# Tuning a minibinder for a stress-response A/B barrel protein

The target is Stress-response A/B barrel domain-containing protein.

Target sequence: MIYIFNEKRTMIETQTADKGQIQHFVMFWLKPQLTKTEIADFANFFESLKPIKYIKTLSYGLAANTPVRPVTDNSFTYSLTITFANIADHNAYQEDKAHLDAVEKFSKNWYRVVVHDTVIS

Starting binder: QYTRKQYIALIIYYIMQIQSRLGMTSEDFEVDYDNATNKEIAEAARKFIAKVESKGVDDPDVEEQLEKLRKAIEELEKQ

A model of the two together, with the target as the first chain:
Amino acid sequence: MIYIFNEKRTMIETQTADKGQIQHFVMFWLKPQLTKTEIADFANFFESLKPIKYIKTLSYGLAANTPVRPVTDNSFTYSLTITFANIADHNAYQEDKAHLDAVEKFSKNWYRVVVHDTVIS
Amino acid sequence: QYTRKQYIALIIYYIMQIQSRLGMTSEDFEVDYDNATNKEIAEAARKFIAKVESKGVDDPDVEEQLEKLRKAIEELEKQ
């Protein structure tokens, strides 16, 4: 029973619980003249976002030193992953005053940003 | 309502959305927000809009961001 129904039930419940959520994935290329300290301080941009009530989860980090492969693009400095319950919460987050304040304060540090938004199946 | 800084953030945000979609970089829009007047920021942002329009982009999402950008510029000019 457990191997058949528990695995199927776990997959169904996990997929059902995550279904329709929005994964907001952002890659940041920081300006090449930034010092190591300034790159580390950029984490305060992500930390300042954490109190925003629409966010279900938030994680961020530096590009990993995984082996180089033709399909790998680890040329960014930081990536940010946020999940939202739905599109309305994503849209409310984008216009939230704390998000706008963070963008105004930290946007001078990046030169390129790429965004991918995914609806979770 | 937003503050002056928050309207500047909206301008930055909408420009960033367009740059990301079109593969542009921050070098296509650089303004010293700490020292620029609202007029100088608005002129730089409108110059960016003209550059995007010259590319002949036929993308409804870009057009929506351009409209939001224009509105944010107008609000900044009222500050």
């Amino acid at each position: 029973m457990i191997y058949i129904f528990n695995e199927k039930r776990t997959m169904i419940e996990t997929q059902t619980a995550d279904k329709g959520q929005i994964q907001h994935f952002v890659m940041f290329w920081l300006k090449p003249q930034l010092t190591k300290t300034e790159i580390a301080d950029f984490a305060n941009f992500f930390e300042s976002l954490k109190p925003i009530k629409y966010i279900k989860t938030l994680s961020y980090g530096l590009a990993a030193n995984t082996p180089v492969r033709p399909v790998t693009d680890n040329s960014f400095t930081y990536s940010l992953t946020i999940t939202f319950a739905n599109i309305a919460d994503h849209n409310a987050y984008q216009e939230d005053k704390a998000h706008l304040d963070a963008v105004e304060k930290f946007s001078k540090n990046w030169y390129r940003v790429v965004v991918h938004d995914t609806v979770i199946s | 309502q937003y503050t002056r800084k928050q309207y500047i953030a909206l301008i930055i945000y909408y420009i960033m959305q367009i740059q990301s979609r079109l593969g542009m970089t921050s070098e296509d829009f650089e303004v010293d927000y700490d020292n620029a007047t609202n007029k100088e920021i608005a002129e730089a942002a409108r110059k960016f809009i003209a550059k995007v329009e010259s590319k002949g982009v036929d993308d409804p999402d870009v057009e929506e961001q351009l409209e939001k950008l224009r509105k944010a510029i107008e609000e900044l000019e009222k500050q």

All structures and binding changes described here are a computational model's predictions, not laboratory observations.

## The binder's first helix and its flanking loops

The first mutant, Met16→Trp, underperforms in silico against the starting design, which is our reference until something beats it. Met16, on the binder's first helix, rests against the target's Trp110 and Val113. With tryptophan there, the model cannot place the binder reliably, suggesting that the rigid ring does not fit with the rest of the helix as it stands.

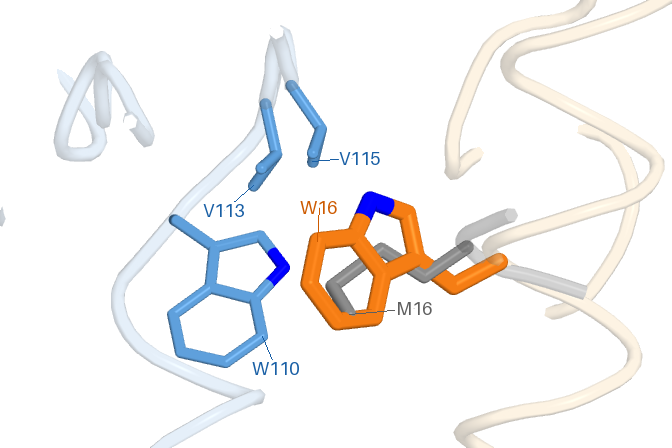
Met16→Trp, with the old side chain in gray, the new one in orange, and target residues Trp110, Val113 and Val115 in blue. In every panel, a dashed line is a polar contact in that particular model; the text counts only contacts that most of the models share.

Gln6→Met comes out about level with the reference. Methionine keeps this helix position's packing against the target's Lys97 and Leu100 but gives up a hydrogen bond to its Asp101. The binder's Tyr2 also loses contacts, while its Ile12 gains one with target Glu104, so the bond to Asp101 looks dispensable. Ties like this are not carried forward.

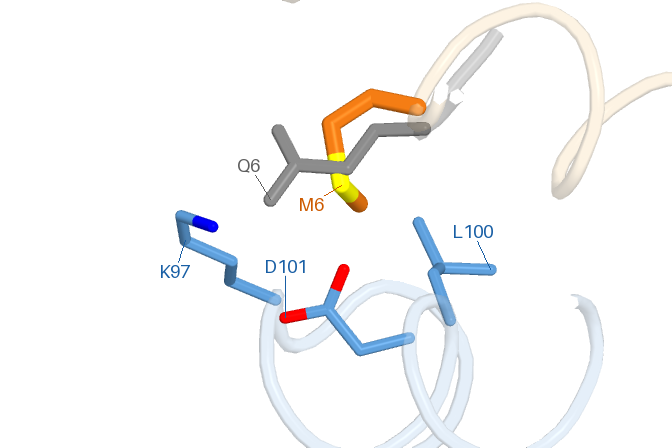
Gln6→Met beside target residues Lys97, Leu100 and Asp101.

For Thr25→Val, the predicted effect is neutral. Threonine, in the loop after the helix, only grazes the target's Tyr111. Valine, similar in shape but nonpolar, settles against it without any evident benefit.

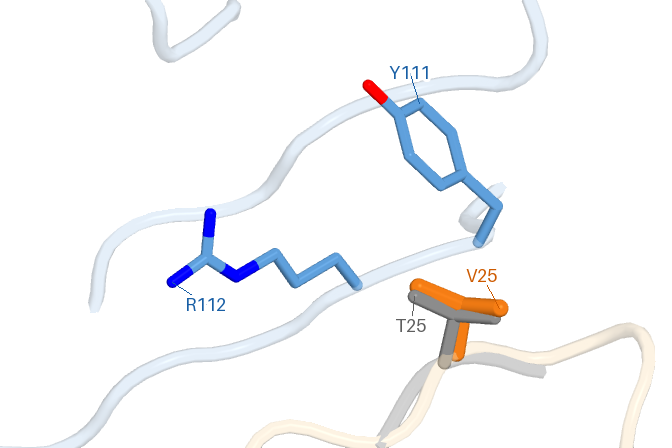
Thr25→Val with the target's Tyr111 and Arg112.

The double mutant Ile12→Trp and Tyr14→Asn comes out behind in the prediction. In the reference helix, Ile12 touches the target's Val103, and Tyr14 has no consistent partner on the target. The mutant has no convincing bound arrangement. Crowding by tryptophan is plausible, as is asparagine's low helix propensity, but the two cannot be separated here.

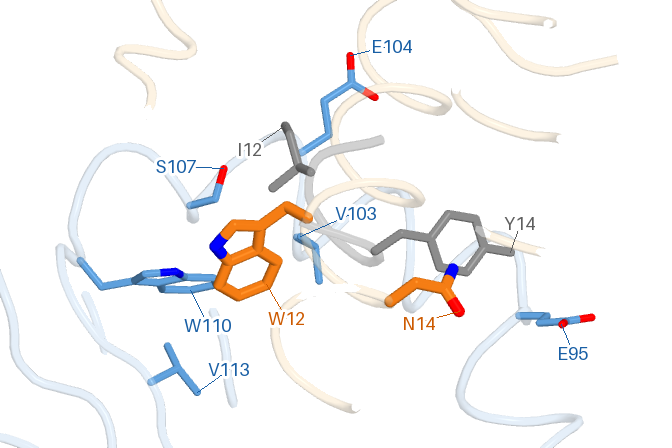
Ile12→Trp and Tyr14→Asn with target residues Glu95, Val103, Glu104, Ser107, Trp110 and Val113.

Ala9→Phe leaves predicted binding about where it was. Alanine faces Leu100 and Glu104 on the target's helix; phenylalanine keeps only Leu100, and the binder shifts. Its Thr3 and Gln6 make new hydrogen bonds, while its Ile12 leaves target Val103 and its Tyr13 loses a hydrogen bond to target Gln94. The ring seems to be accommodated by trading one set of contacts for another.

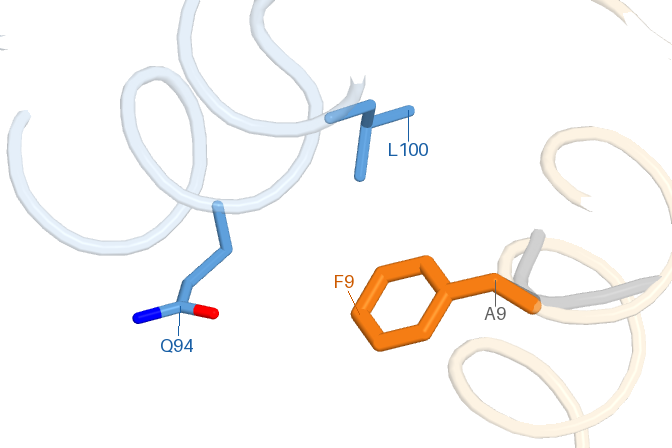
Ala9→Phe near target Gln94 and Leu100, with the old binder overlaid on the new pose.

Gln1→Leu also ties in silico. The binder's first residue goes from brushing the target's Lys97 to forming a backbone hydrogen bond with it, and binder Tyr14 gains a hydrogen bond to target Glu95. Neither addition translates into an advantage.

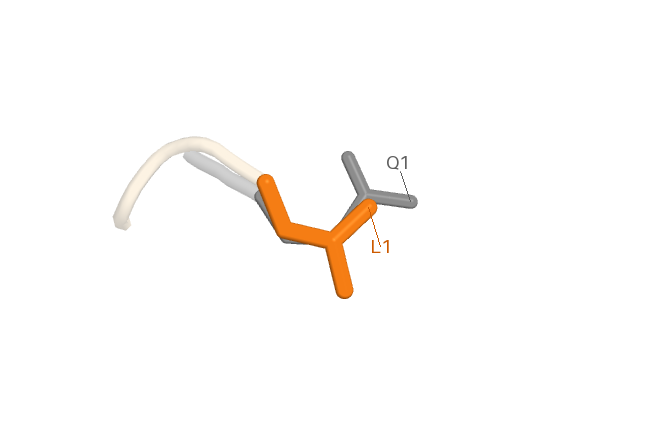
Gln1→Leu, with no target residue close enough to draw.

## Facing the target's helix

Together, Tyr2→Trp and Tyr13→Arg have a negative predicted effect. Binder Tyr2, just ahead of the helix, hydrogen-bonds to the backbone of target Glu95 and lies against Lys97 and Leu100. Binder Tyr13 bonds to target Gln94 and packs against it and His99. Replacing both leaves the binder's placement uncertain, and either substitution could be responsible.

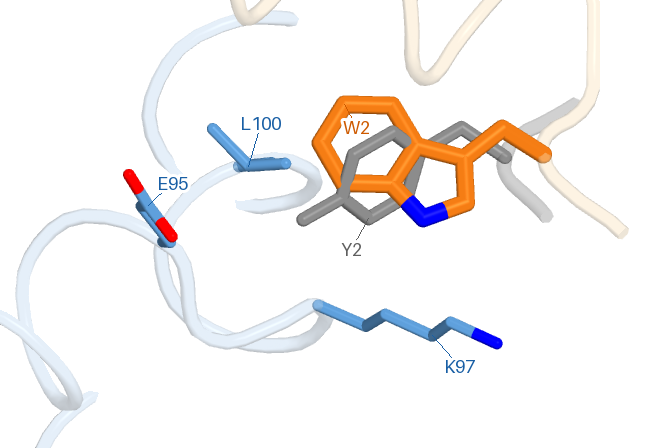
Tyr2→Trp, overlaid on the reference pose, with target Glu95, Lys97 and Leu100.

Ala9→Leu with Leu10→Phe underperforms in silico. Both original helix residues touch the target's Leu100, and enlarging them together yields no dependable model of the complex. A hydrophobic partner may invite larger nonpolar side chains, but there is probably too little room for this pair.

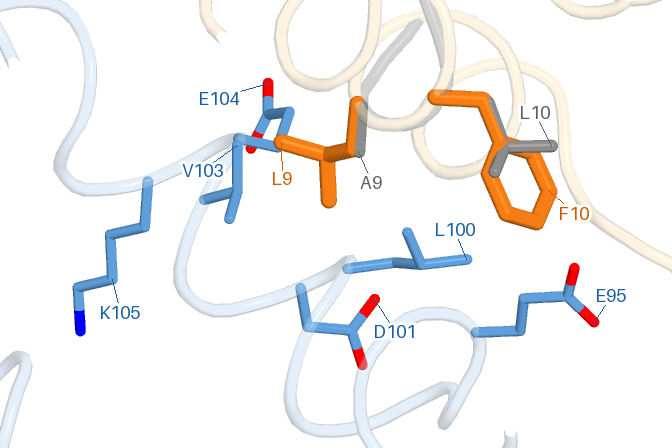
Ala9→Leu and Leu10→Phe, overlaid on the reference pose, with target Glu95, Leu100, Asp101, Val103, Glu104 and Lys105.

Leu10→Arg falls behind in the prediction too, and the model again fails to settle on a complex. The likely cost is replacing a nonpolar contact with the target's Leu100 by a charged group that prefers water.

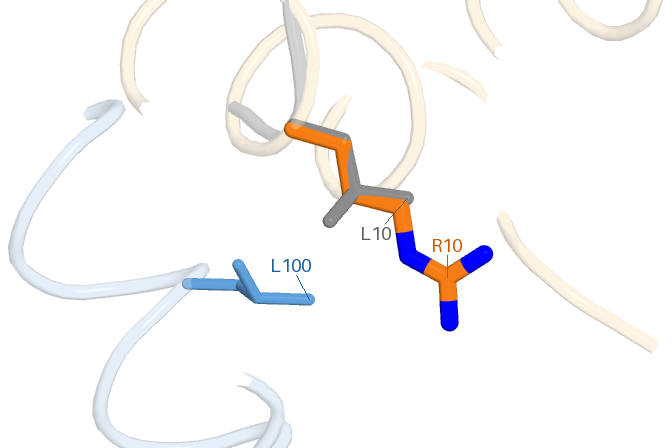
Leu10→Arg, overlaid on the reference pose, beside target Leu100.

## Across the target's helix and strand

Combining Ala9→Gly with Met16→Trp comes out far ahead in the prediction, and this mutant becomes the reference. Gly9 only skims the target's Leu100, Val103 and Glu104, while Trp16 takes over methionine's contacts with target Trp110 and Val113. Binder Tyr14 also gains a hydrogen bond to target Glu95.

The same tryptophan was unfavorable with alanine at position 9, so its value depends on a residue two helical turns away. Perhaps removing the methyl group lets the helix sit in a way that accommodates the large ring. Glycine is not tested alone, so its independent worth is unknown.

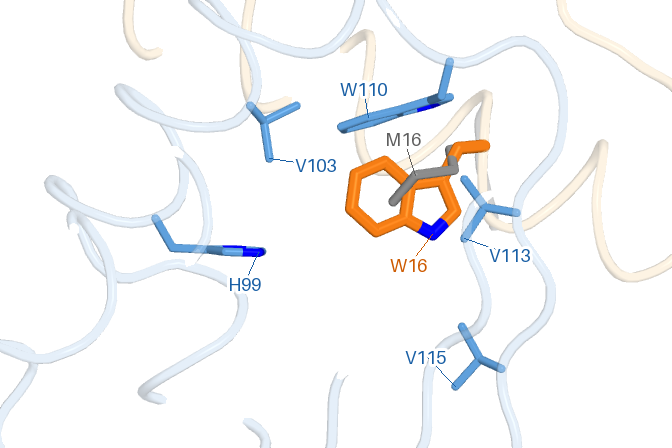
Met16→Trp among target residues His99, Val103, Trp110, Val113 and Val115.

Tyr33→Thr outperforms this new reference in silico and is carried forward. The tyrosine, in a binder loop, makes only glancing contact with the target's Glu104 and Ser107, and threonine just brushes Glu104. These contacts do not explain the gain.

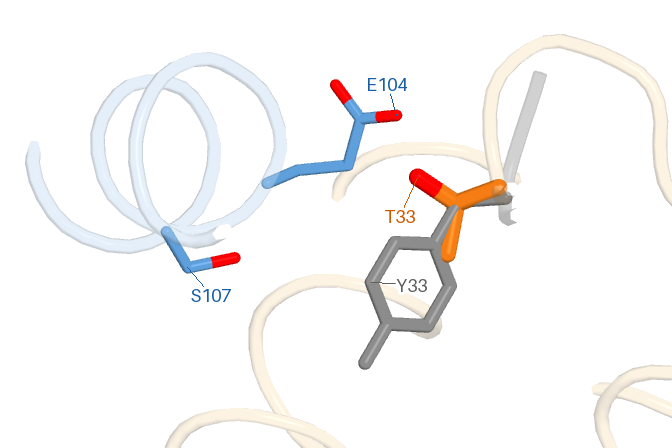
Tyr33→Thr near the target's Glu104 and Ser107.

Gln1→Thr makes no appreciable difference to the prediction. Like leucine before it, threonine forms a backbone hydrogen bond with the target's Lys97, while binder Tyr13 loses its bond to target Gln94. The side chain at this end of the binder seems to matter little.

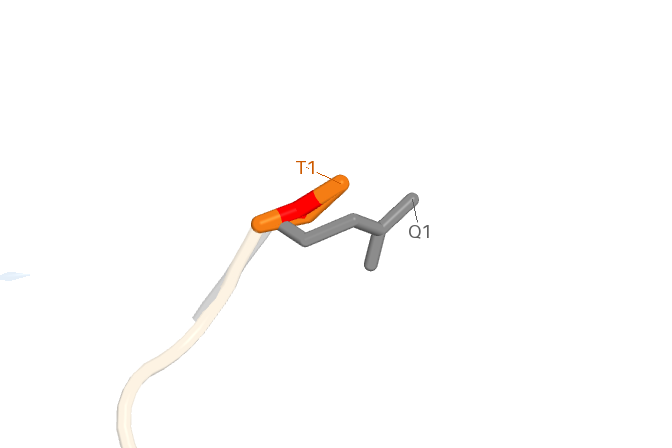
Gln1→Thr, with no target residue within drawing range.

The predicted effect of Gln19→Met is strongly positive, and Met19 joins Gly9, Trp16 and Thr33 in the reference. Neither side chain at this helix position touches the target consistently, but contacts change elsewhere. Binder Trp16 now also reaches the target's Tyr111 and Arg112, binder Leu10 meets target Glu95, and binder Asp34 no longer sits close to the like charge of target Glu104. Methionine may act indirectly, by adjusting how the helix packs and presents its side chains.

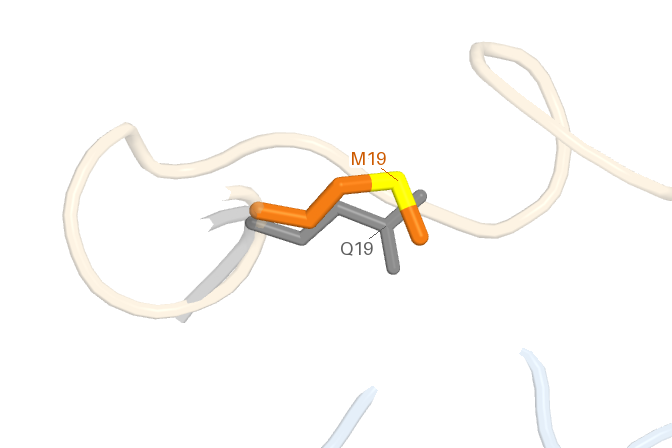
Gln19→Met, with no target residue near enough to show.

Reverting position 16 with Trp16→Met comes out behind in the prediction. Methionine still touches the target's Trp110 and Val113 but misses Tyr111 and Arg112, and binder Leu10 loses target Glu95. This single substitution shows that tryptophan contributes in the current background, probably because its broad ring covers more of the target's strand.

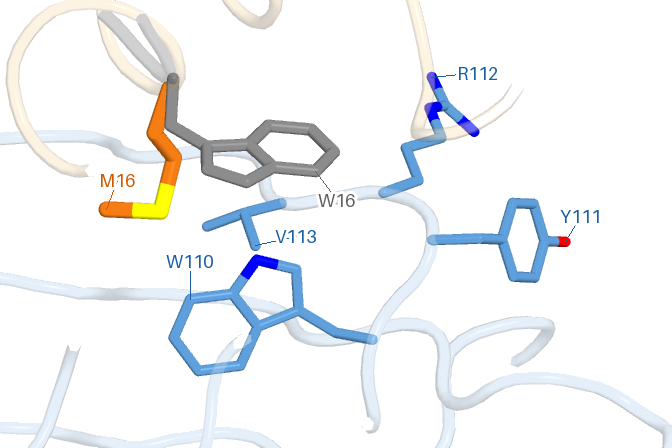
Trp16→Met against target Trp110, Tyr111, Arg112 and Val113.

## Along the binding face of the first helix

Gln6→His underperforms by a wide margin in silico. Glutamine lies against the target's Lys97, Leu100 and Asp101 and hydrogen-bonds to the last, whereas histidine hardly reaches Leu100. Binder Tyr2 loses its hold on target Glu95 and Leu100, and binder Asp34 is again near target Glu104. Methionine was tolerated here in the starting design without the hydrogen bond, so the likelier problem is losing the packing of a long, flexible side chain.

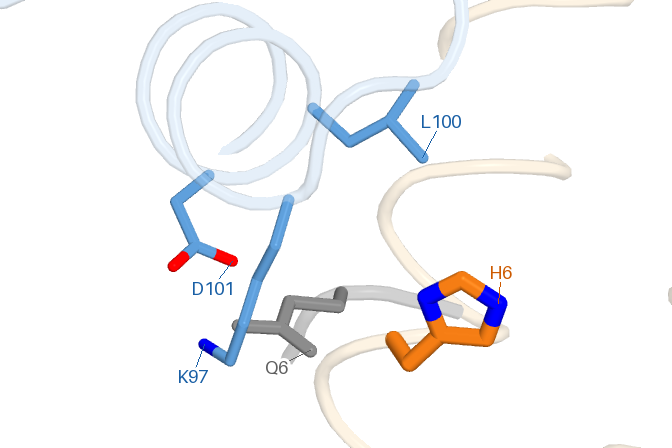
Gln6→His beside the target's Lys97, Leu100 and Asp101.

Tyr13→Phe performs on a par with the reference in the prediction. Both rings pack against the target's Gln94 and His99, suggesting that the hydroxyl is expendable. Binder Asp34 approaches target Glu104 here as well, so that pairing of negative charges alone seems to cost little.

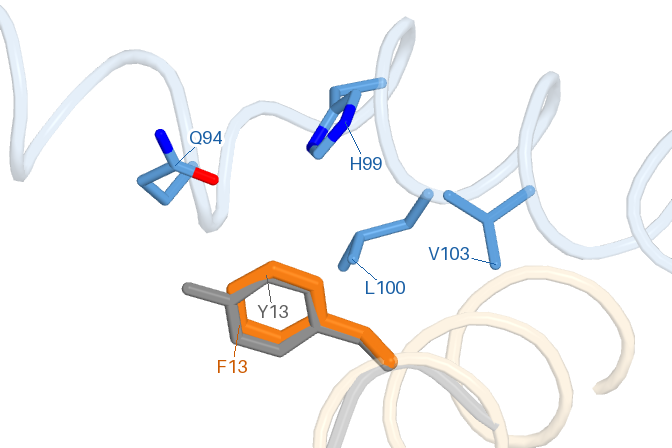
Tyr13→Phe with target Gln94, His99, Leu100 and Val103.

The mutant carrying Ile8→Ala and Leu10→Ile lands far behind in the prediction. Alanine gives up most of Ile8's contact with the target's Glu104, and Ile10 keeps target Leu100 but loses Glu95. The binder's Tyr14 also loses its bond to Glu95, and its Gln6 comes off Leu100. Thinner packing along the helix could explain the drop, though neither substitution can be singled out.

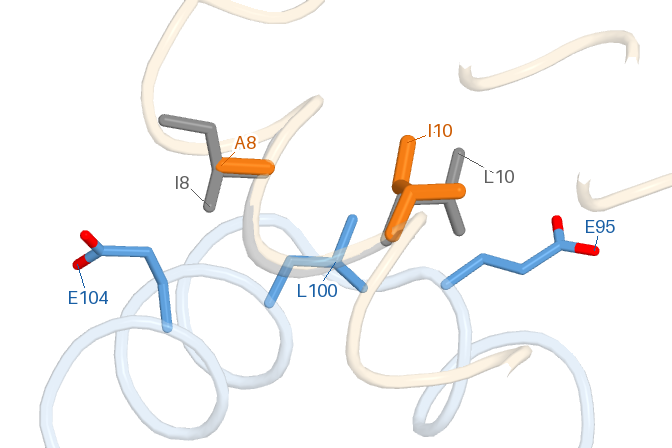
Leu10→Ile and Ile8→Ala with target Glu95, Leu100 and Glu104.

Ser20→Asp has a strongly negative predicted effect. Serine, late in the binder's helix, hydrogen-bonds to the backbone of the target's Val113; with aspartate, no trustworthy complex emerges. A small hydroxyl can donate or accept a hydrogen bond at a strand edge, whereas a carboxylate cannot donate one and may be repelled by backbone carbonyls.

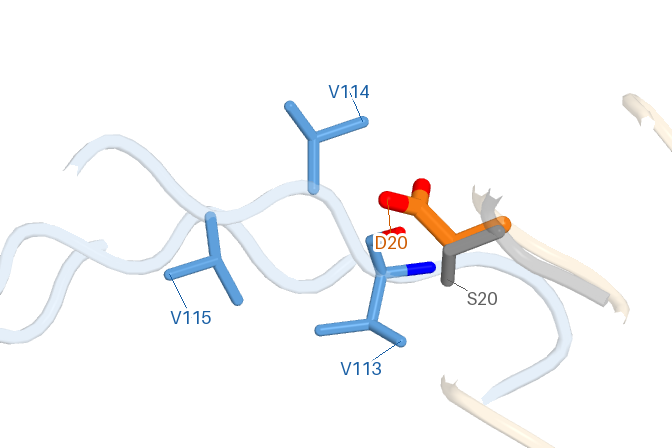
Ser20→Asp, overlaid on the reference pose, beside target Val113, Val114 and Val115.

## The interface as a whole

The best design carries Ala9→Gly, Met16→Trp, Gln19→Met and Tyr33→Thr. It far outperforms the start in silico, and its interface is modelled with confidence.

Final binder: QYTRKQYIGLIIYYIWQIMSRLGMTSEDFEVDTDNATNKEIAEAARKFIAKVESKGVDDPDVEEQLEKLRKAIEELEKQ

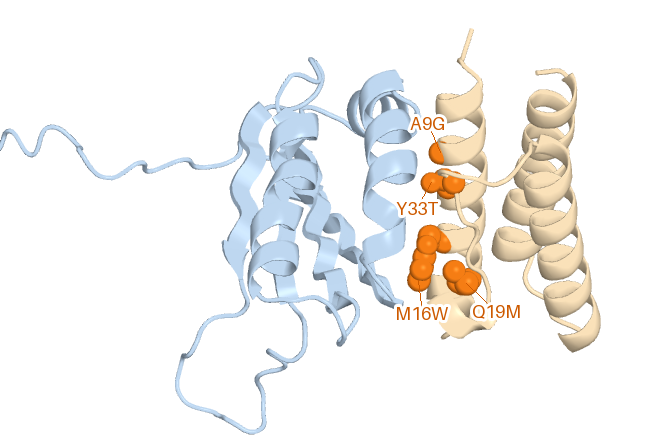
The final complex, with the target in pale blue, the binder in pale orange and the side chains that differ from the start as orange spheres.

The predictions favor a binder helix that spans the target's helical surface around Leu100 and its strand from Tyr111 to Val113. On the helical side, the binder's Tyr2, Gln6, Leu10 and Tyr13 carry much of the contact, supported by Lys5, Ile8, Ile12 and Tyr14. Position 6 appears to suit a long, flexible side chain, position 10 a leucine, and position 13 an aromatic ring with or without a hydroxyl.

On the strand side, the model prefers tryptophan at binder position 16 when glycine occupies position 9, and a small hydrogen-bonding serine at 20. Binder Ser26 adds a backbone hydrogen bond to target Tyr111, and binder Glu30 a salt bridge to target Lys31, though neither is tested by substitution. Methionine at 19 and threonine at 33 are favored despite little or no direct contact.

In the binder, the predictions argue against arginine at 10, aspartate at 20, histidine at 6, and tryptophan at 16 while alanine remains at 9. They also disfavor the paired substitutions tried at 2 and 13, 8 and 10, 9 and 10, and 12 and 14. Extra contacts at positions 1 and 25 bring no predicted gain; how the helix fits across the target's two surfaces appears to matter more.